# Designing an antibody Fv against a bacterial peroxiredoxin

## The starting design

The starting design was an antibody Fv modelled against a thioredoxin-dependent peroxiredoxin from Betaproteobacteria.

Target sequence: MQIDDFVAAATSGKTVKLSELRGKRVLVYFYPKDDTPGCTVEGMDFSRLYAEFQALNCEIFGVSRDSLSSHEKFKCKLEMPFELLSDPDEVLCKQFDVMKLKNSYGKEVMGVERSTFLFDEAGQLLQAWRGVKSAEHAQSVLDYLKSL

Starting design: VH: EVQLQESGPSLVKPSQTLSLTCSVTGDSVTSNGWSWIRKFPGNKLEYMGYIDRDGSTYYHPSLKSRISITRDTSKNQYYLQLNSVTTEDTATYYCASQWDGVWGAGTTVTVSS VL: DIVLTQSPATLSVTPGDSVSLSCRASQSIAPLLHWYQQKSHESPRLLIKYAELRASGIPSRFSGSGSGTDFTLSINSVETEDFGMYFCQQLLKQPGTFGGGTKLEIK

In silico complex, binder last:
């Protein structure tokens, strides 16, 4: 998988473009939907650990197909210190190949597979985690980052 | 500012259907999950169920055969229907946002002959 | 069903005391727990969201903590307006469940 650049609308009136973040590590985590138990746990875990990620020169962005309006409410409710990227047209989801067939209440639907991607300071993909569970995932990513 | 207001009868006879309405202002009935919760005499709270953003419903297993939660997007309202009530259904009924912890004022319903 | 056990059932205190209310879950739910206050003839008022985040407009004397299965609501320097019922609610699994409540009353 080759990710050269991306651009996305973000919370706080921002637009995020990967090529403008050279000099920093960038963590992008994809989650299925705002205001669900697993996504709340993951978002709160990354928020709790955010200062440690910043100390390792790493920025965090969360991505889902929800609207910016939904993201603003979710970010505010959880007091997230990082921005959320809105991907309602699945541009990022397709680029990162995170759309998978999932079982939802006995029906098969296309949904976002919980996945995380880490880019180095030069914008090169260092590590990908696909199909992760929400619990303890943020700590696992931090531990990896500390091992570098 | 999200506000919720219950309305409906205060007295229902046993074996009848209890029907309540929740009017939502300050948010769209399709932009949140919306729940019904009741408080029995003696201060026990019971979560009855909710309707999610896509219209999917989730019910307490003990009520599943008797409960229906529906909504009307044009009126920005959602509804509780509880069939075959008994005196044990006497409670204060609240509507509430599922994800934001906002509750209505509550309405007391007595089931009595 | 996830069972929430609140203790004590009743807590009698003098205004100015500091207190802790316990909510214990039958399985790990952290941080998916809310705390509510309910005064007589009023609807529940959200105090603490997601175990530790104070809701908008809630005085700083209220705080929440906990992990795994054990959660605590703390009230520093209880005021006369704080007397009433306190409930915890889990948000991990449907159906959502509530604890049995703790009554905070004047000694």

Structures and outcomes were computed rather than measured, with each effect judged by comparing predicted interfaces. Residues were numbered sequentially along each chain, not by an antibody scheme.

Light-chain P31, L32, Y50 and L53 covered a largely nonpolar target patch comprising P37, T40, V41, M44 and L78. Target K77 formed a salt bridge with heavy-chain D100 and a backbone hydrogen bond with light-chain K49. Heavy-chain R53 and W99 met the target loop spanning K33 to D35, while heavy-chain Y58 reached target Y105. Each round altered the best design so far, called the parent sequence.

## Round 1: light-chain A30Y and P31Q

Together, light-chain A30Y and P31Q in CDR-L1 were predicted to improve binding. Alanine had made no consistent contact, whereas the larger tyrosine reached target V41 and A135, plausibly burying more nonpolar surface. Glutamine lay against target M44, as proline had. Both changes entered the parent sequence, although this round could not separate their contributions.

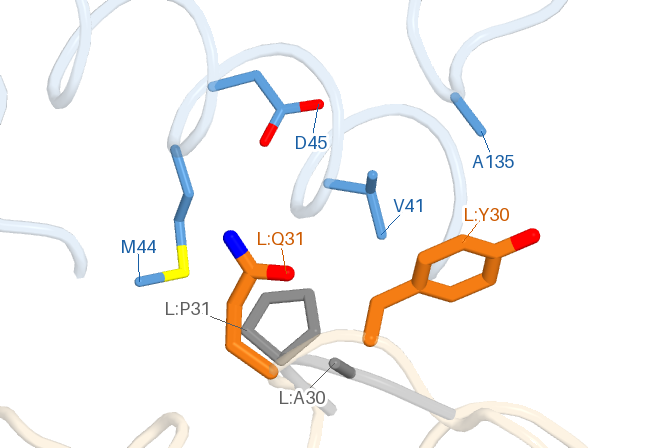
Light-chain A30Y and P31Q, with old side chains gray, new ones orange, and target V41, M44, D45 and A135 blue. Each close-up shows one of several predicted models, with close polar atoms joined by dashes; only those that persist from model to model count as bonds in the text.

## Round 2: heavy-chain D27L and Y58G

Heavy-chain D27L with Y58G was predicted to impair binding severely, and the pair was discarded. Position 27 in CDR-H1 lost a faint contact with target K73, and position 58 in CDR-H2 lost its hydrogen bond and packing with target Y105. Heavy-chain D100 also came near the like-charged target D35. Either change could have been responsible.

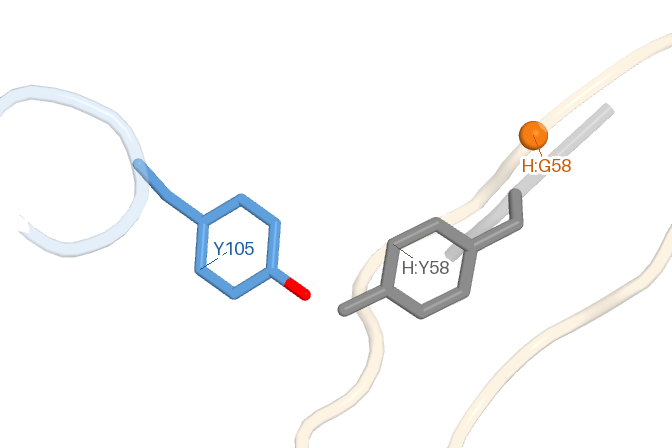
Heavy-chain Y58G beside target Y105.

## Round 3: heavy-chain Y58L

Heavy-chain Y58L was predicted to be harmless, but offered no gain and was not kept. Leucine also gave up both interactions with target Y105, so these seemed dispensable. The previous penalty therefore more likely arose from D27L or from the backbone flexibility of glycine.

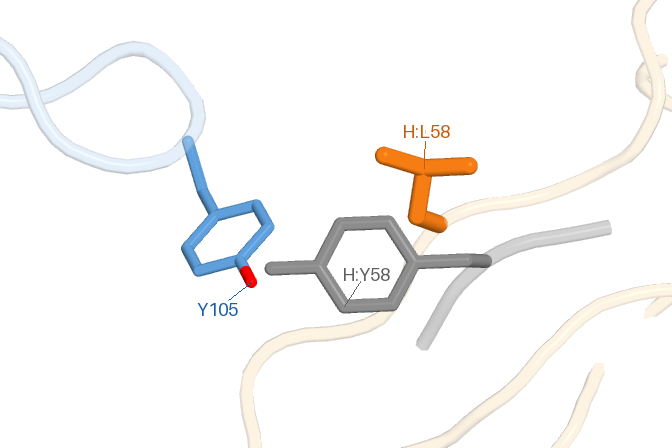
Heavy-chain Y58L beside target Y105.

## Round 4: heavy-chain W99K

With heavy-chain W99K, the design was far less likely to bind, by the model. The CDR-H3 tryptophan had rested against target D35 and used its backbone to hydrogen-bond to target K77. The variant could not be placed reliably, perhaps because a charged, flexible side chain replaced hydrophobic bulk. Tryptophan stayed.

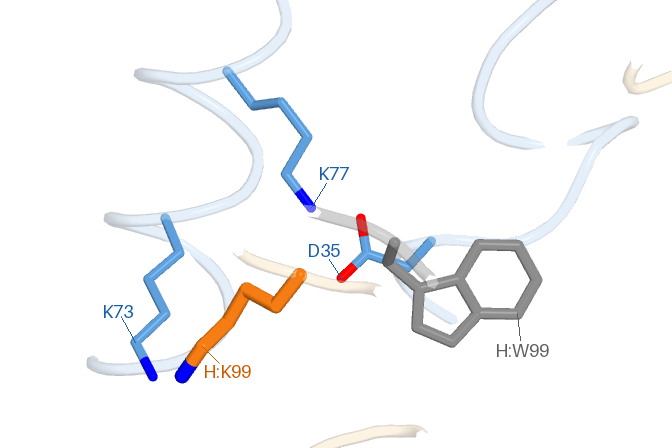
Heavy-chain W99K, laid onto the earlier design's pose, with target D35, K73 and K77.

## Round 5: light-chain K49W

The light-chain framework change K49W was predicted to diminish binding sharply and was dropped. Tryptophan lay against target K77 but lost the hydrogen bond that lysine had made to its backbone. A flexible side chain with a donor at its tip apparently suited this spot better than a bulky ring.

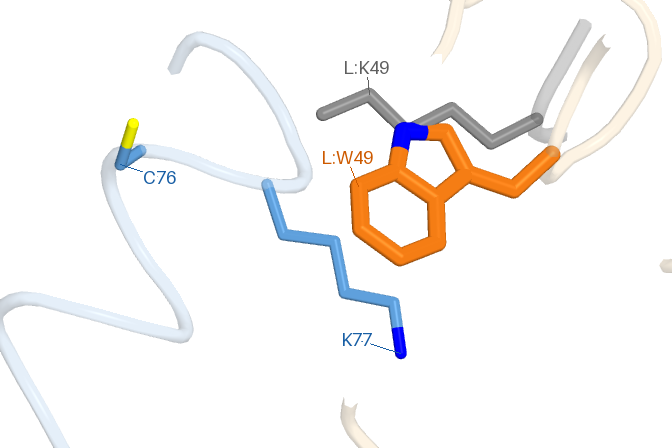
Light-chain K49W near target C76 and K77.

## Round 6: heavy-chain R53Y

Heavy-chain R53Y in CDR-H2 was predicted to be very harmful. Arginine had lain along target K33, despite their like charges, and hydrogen-bonded to the backbone of target D34. Tyrosine bonded to target D66 instead, while heavy-chain D54 formed a salt bridge with target K33. These new contacts seemed a poor substitute for holding the loop backbone, and arginine remained.

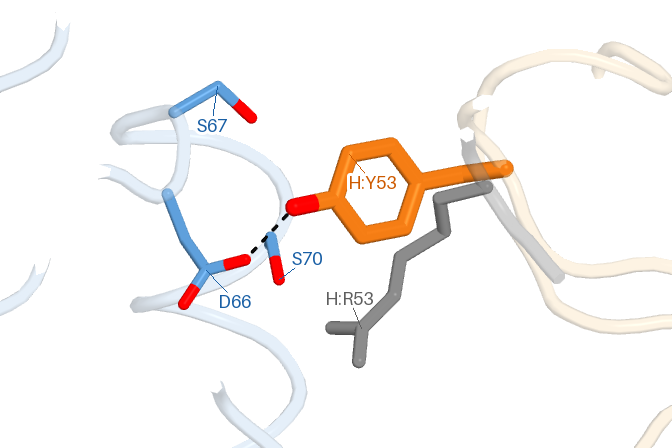
Heavy-chain R53Y, with the old binder laid onto the new pose, near target D66, S67 and S70.

## Round 7: light-chain Q31P

The light-chain reversion Q31P left predicted binding about the same, so the parent sequence kept glutamine. Both residues contacted target M44. Because this variant differed from the start only by light-chain A30Y, it pointed to the tyrosine as the source of the first round's gain.

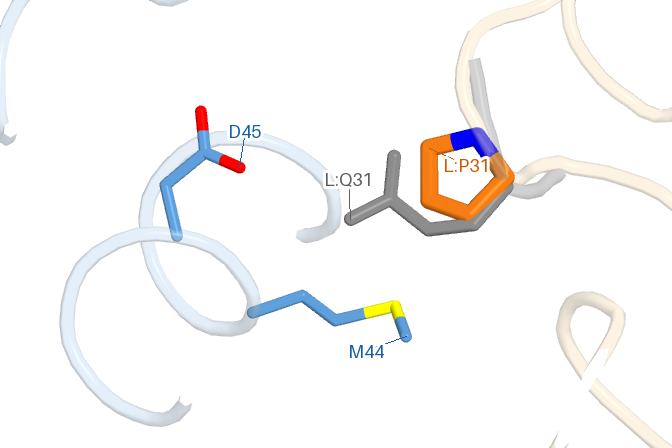
Light-chain Q31P near target M44 and D45.

## Round 8: light-chain Q31P and L92F

Combining light-chain Q31P and L92F was predicted to be neutral, and neither was adopted. Proline still met target M44, and phenylalanine in CDR-L3 only grazed target P37, like leucine before it. Heavy-chain Y58 lost its contacts with target Y105, again suggesting that they mattered little.

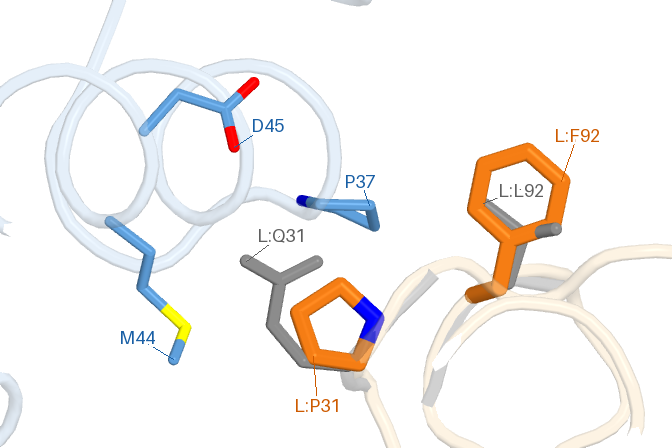
Light-chain Q31P and L92F with target P37, M44 and D45.

## Round 9: light-chain Y30R

Light-chain Y30R was predicted to impair binding greatly and was rejected. Tyrosine had covered target V41 and A135, but with arginine no dependable binding arrangement emerged. Those small nonpolar residues probably accommodated a ring more readily than a charge.

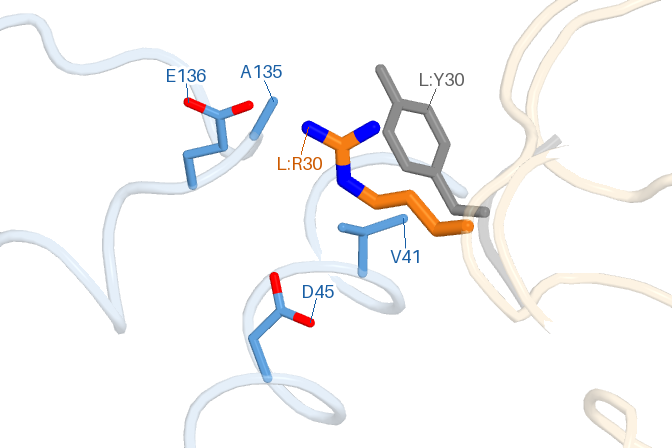
Light-chain Y30R with target V41, D45, A135 and E136.

## Round 10: light-chain Y50F

Light-chain Y50F in CDR-L2 was predicted to boost binding and was carried forward. The ring kept its contacts with target T40, M44 and L78, though not K77. Removing the hydroxyl may have eased burial in this mostly nonpolar setting. Elsewhere, heavy-chain R53 and W99 gained hydrogen bonds to the backbone of target D35, and the tryptophan also met target T36.

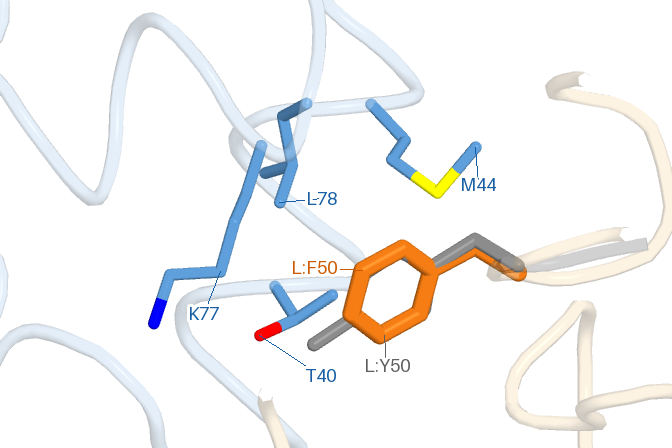
Light-chain Y50F among target T40, M44, K77 and L78.

## Round 11: light-chain L91Y

By the model, light-chain L91Y made the design less likely to bind, so leucine stayed. Both side chains only brushed target P37. The cost may have been indirect: heavy-chain W99 lost its hydrogen bond to the target D35 backbone and its contact with target T40, although it and light-chain F50 gained contacts with target K77.

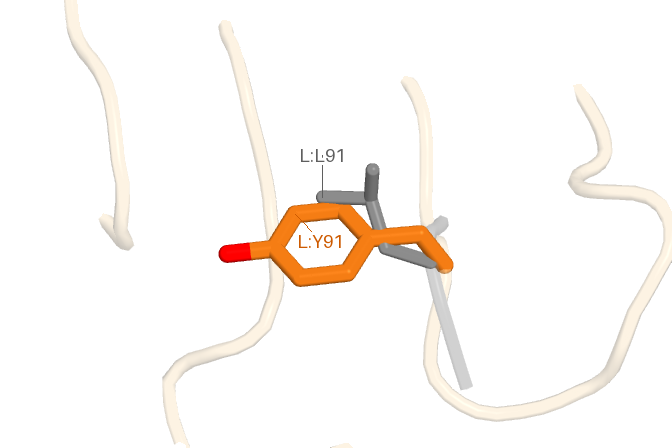
Light-chain L91Y, with no target residue close enough to be drawn.

## Round 12: heavy-chain R53S

Heavy-chain R53S was predicted to diminish binding greatly and was set aside. Serine hydrogen-bonded to target K33 but lost the longer arginine's bonds to the backbone of target D34 and D35. Heavy-chain D52 and D54 both gained salt bridges with target K33. As with tyrosine, better charge pairing apparently could not replace the backbone bonds.

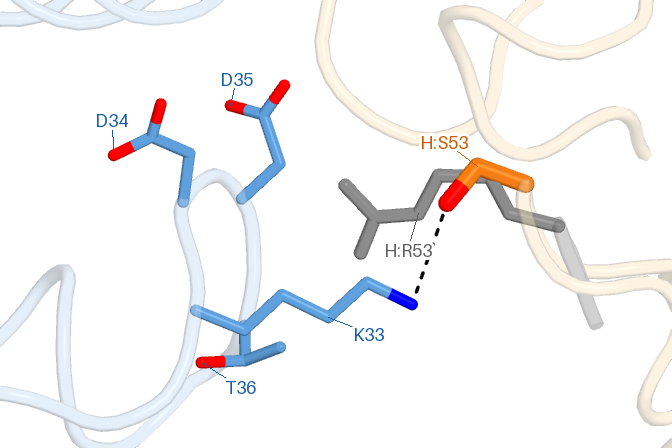
Heavy-chain R53S beside target K33, D34, D35 and T36.

## Round 13: heavy-chain N32S, light-chain L92F and G96Q

Heavy-chain N32S with light-chain L92F and G96Q was predicted to be helpful, and all three joined the parent sequence. Phenylalanine now settled against target P37, while the other two positions made no consistent contact before or after. Light-chain K49 and F50 gained packing with target K77, and light-chain L32 lost touch with target V41. No single change could take the credit, especially as L92F had been part of a neutral pair in round 8.

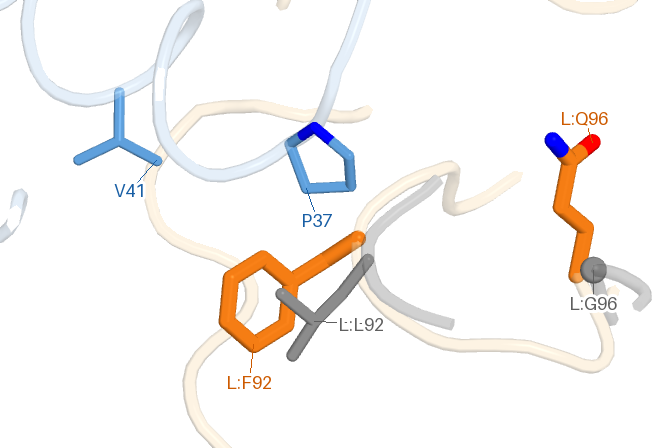
Light-chain L92F and G96Q with target P37 and V41.

## Round 14: light-chain F50R

Light-chain F50R was predicted to be highly harmful and was not retained. Arginine still met target M44 and L78 but lost T40. It also hydrogen-bonded to the backbone of target K77, while light-chain K49 lost its hold there. The change probably put a charge on a nonpolar surface and competed with the neighboring lysine.

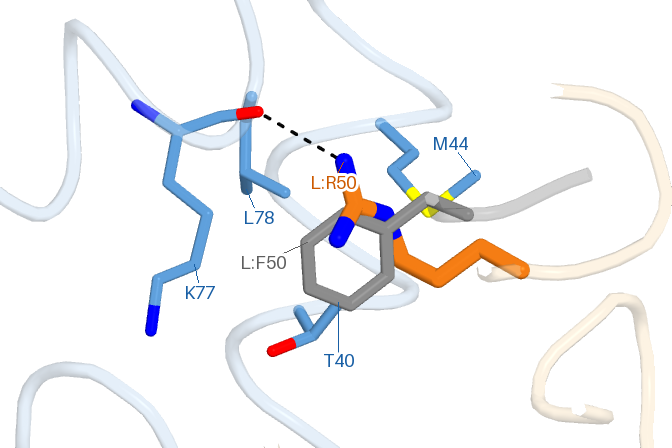
Light-chain F50R among target T40, M44, K77 and L78.

## Round 15: light-chain L32A

After light-chain L32A, the model found binding much less likely. Leucine had fitted against target P37 and T40, whereas the alanine variant had no trustworthy placement. A methyl group was presumably too small to fill that space, and leucine was kept.

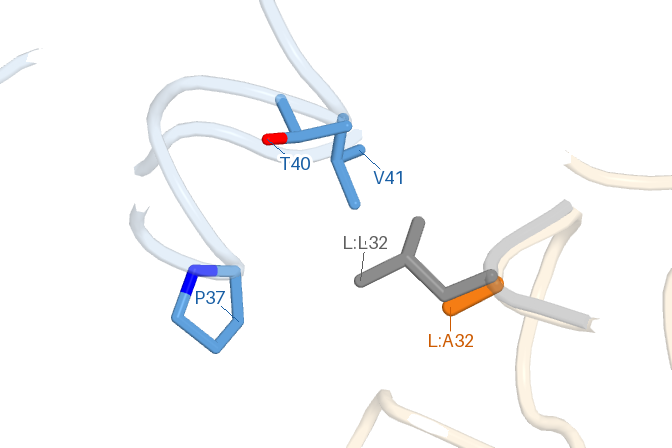
Light-chain L32A, laid onto the earlier design's pose, with target P37, T40 and V41.

## Round 16: heavy-chain D52G, light-chain L32P and L91I

Heavy-chain D52G with light-chain L32P and L91I was predicted to impair binding severely, and all were discarded. Heavy-chain D52 and light-chain L91 had only skimmed target K33 and P37, respectively. Losing light-chain L32 from target P37 and T40 was a plausible cause, given the previous round, but the modelled complex was too uncertain to assign blame.

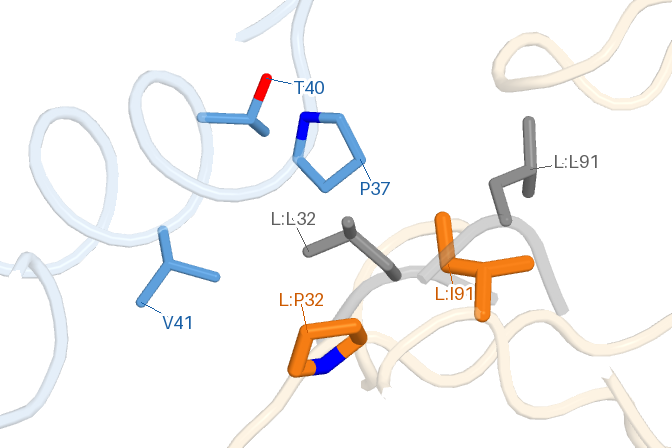
Light-chain L32P and L91I with target P37, T40 and V41.

## Round 17: heavy-chain Y50W and W99L, light-chain E52F

Heavy-chain Y50W and W99L with light-chain E52F were predicted to be harmless overall, and the parent sequence stood. Leucine kept contact with target D35 but lost tryptophan's hydrogen bond there and its packing with target T36, P37 and T40. Light-chain F52 met target M44 more fully than glutamate had, while heavy-chain position 50 still lacked a regular contact. Either leucine sufficed or the other changes offset its cost.

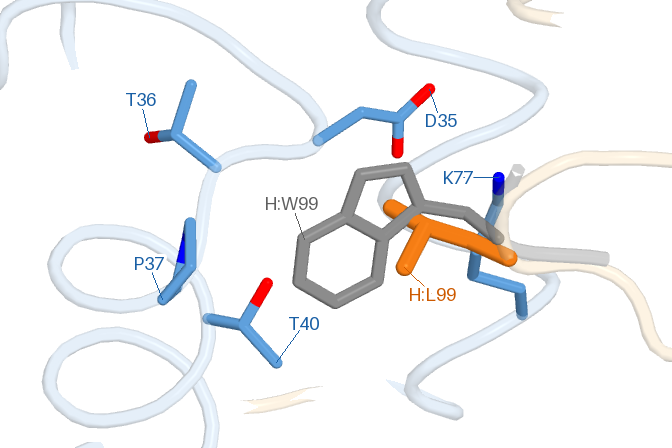
Heavy-chain W99L with target D35, T36, P37, T40 and K77.

## The final design

The best design came from round 13: VH: EVQLQESGPSLVKPSQTLSLTCSVTGDSVTSSGWSWIRKFPGNKLEYMGYIDRDGSTYYHPSLKSRISITRDTSKNQYYLQLNSVTTEDTATYYCASQWDGVWGAGTTVTVSS VL: DIVLTQSPATLSVTPGDSVSLSCRASQSIYQLLHWYQQKSHESPRLLIKFAELRASGIPSRFSGSGSGTDFTLSINSVETEDFGMYFCQQLFKQPQTFGGGTKLEIK

It carried heavy-chain N32S and light-chain A30Y, P31Q, Y50F, L92F and G96Q. By the model, it was far more likely to bind than the start, and its interface was predicted with confidence.

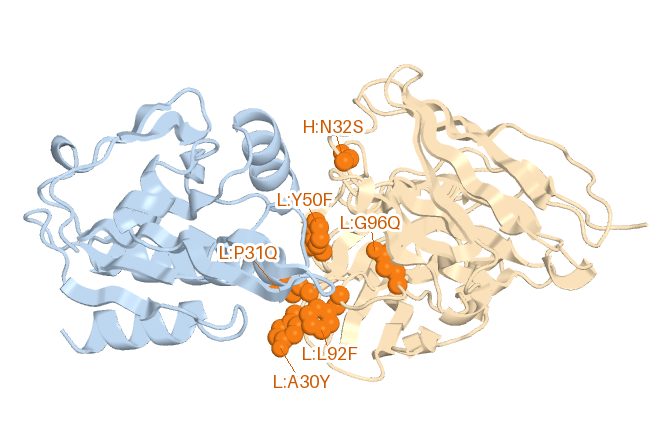
The final complex, with the target pale blue, the binder pale orange and side chains that differ from the start as orange spheres.

## What this target wants from a binder

The predictions favored hydrophobic light-chain side chains over the target's nonpolar patch: tyrosine at 30 against V41 and A135, leucine at 32 against P37 and T40, and phenylalanine at 50 against T40, M44 and L78.

They also favored long hydrogen-bond donors reaching the target backbone, with heavy-chain R53 at D34 and D35 and light-chain K49 at K77. Heavy-chain position 99 appeared to prefer a hydrophobic residue, either tryptophan or possibly leucine. Heavy-chain D27 and D100 supplied salt bridges to target K73 and K77, though neither was tested alone. Light-chain position 31 accepted proline or glutamine, and heavy-chain position 58 tolerated leucine.

The predictions argued against positive charge at light-chain positions 30 and 50 or heavy-chain position 99, shrinking light-chain L32, large rings at light-chain positions 49 and 91, and trading the backbone hydrogen bonds of heavy-chain R53 for nearby salt bridges.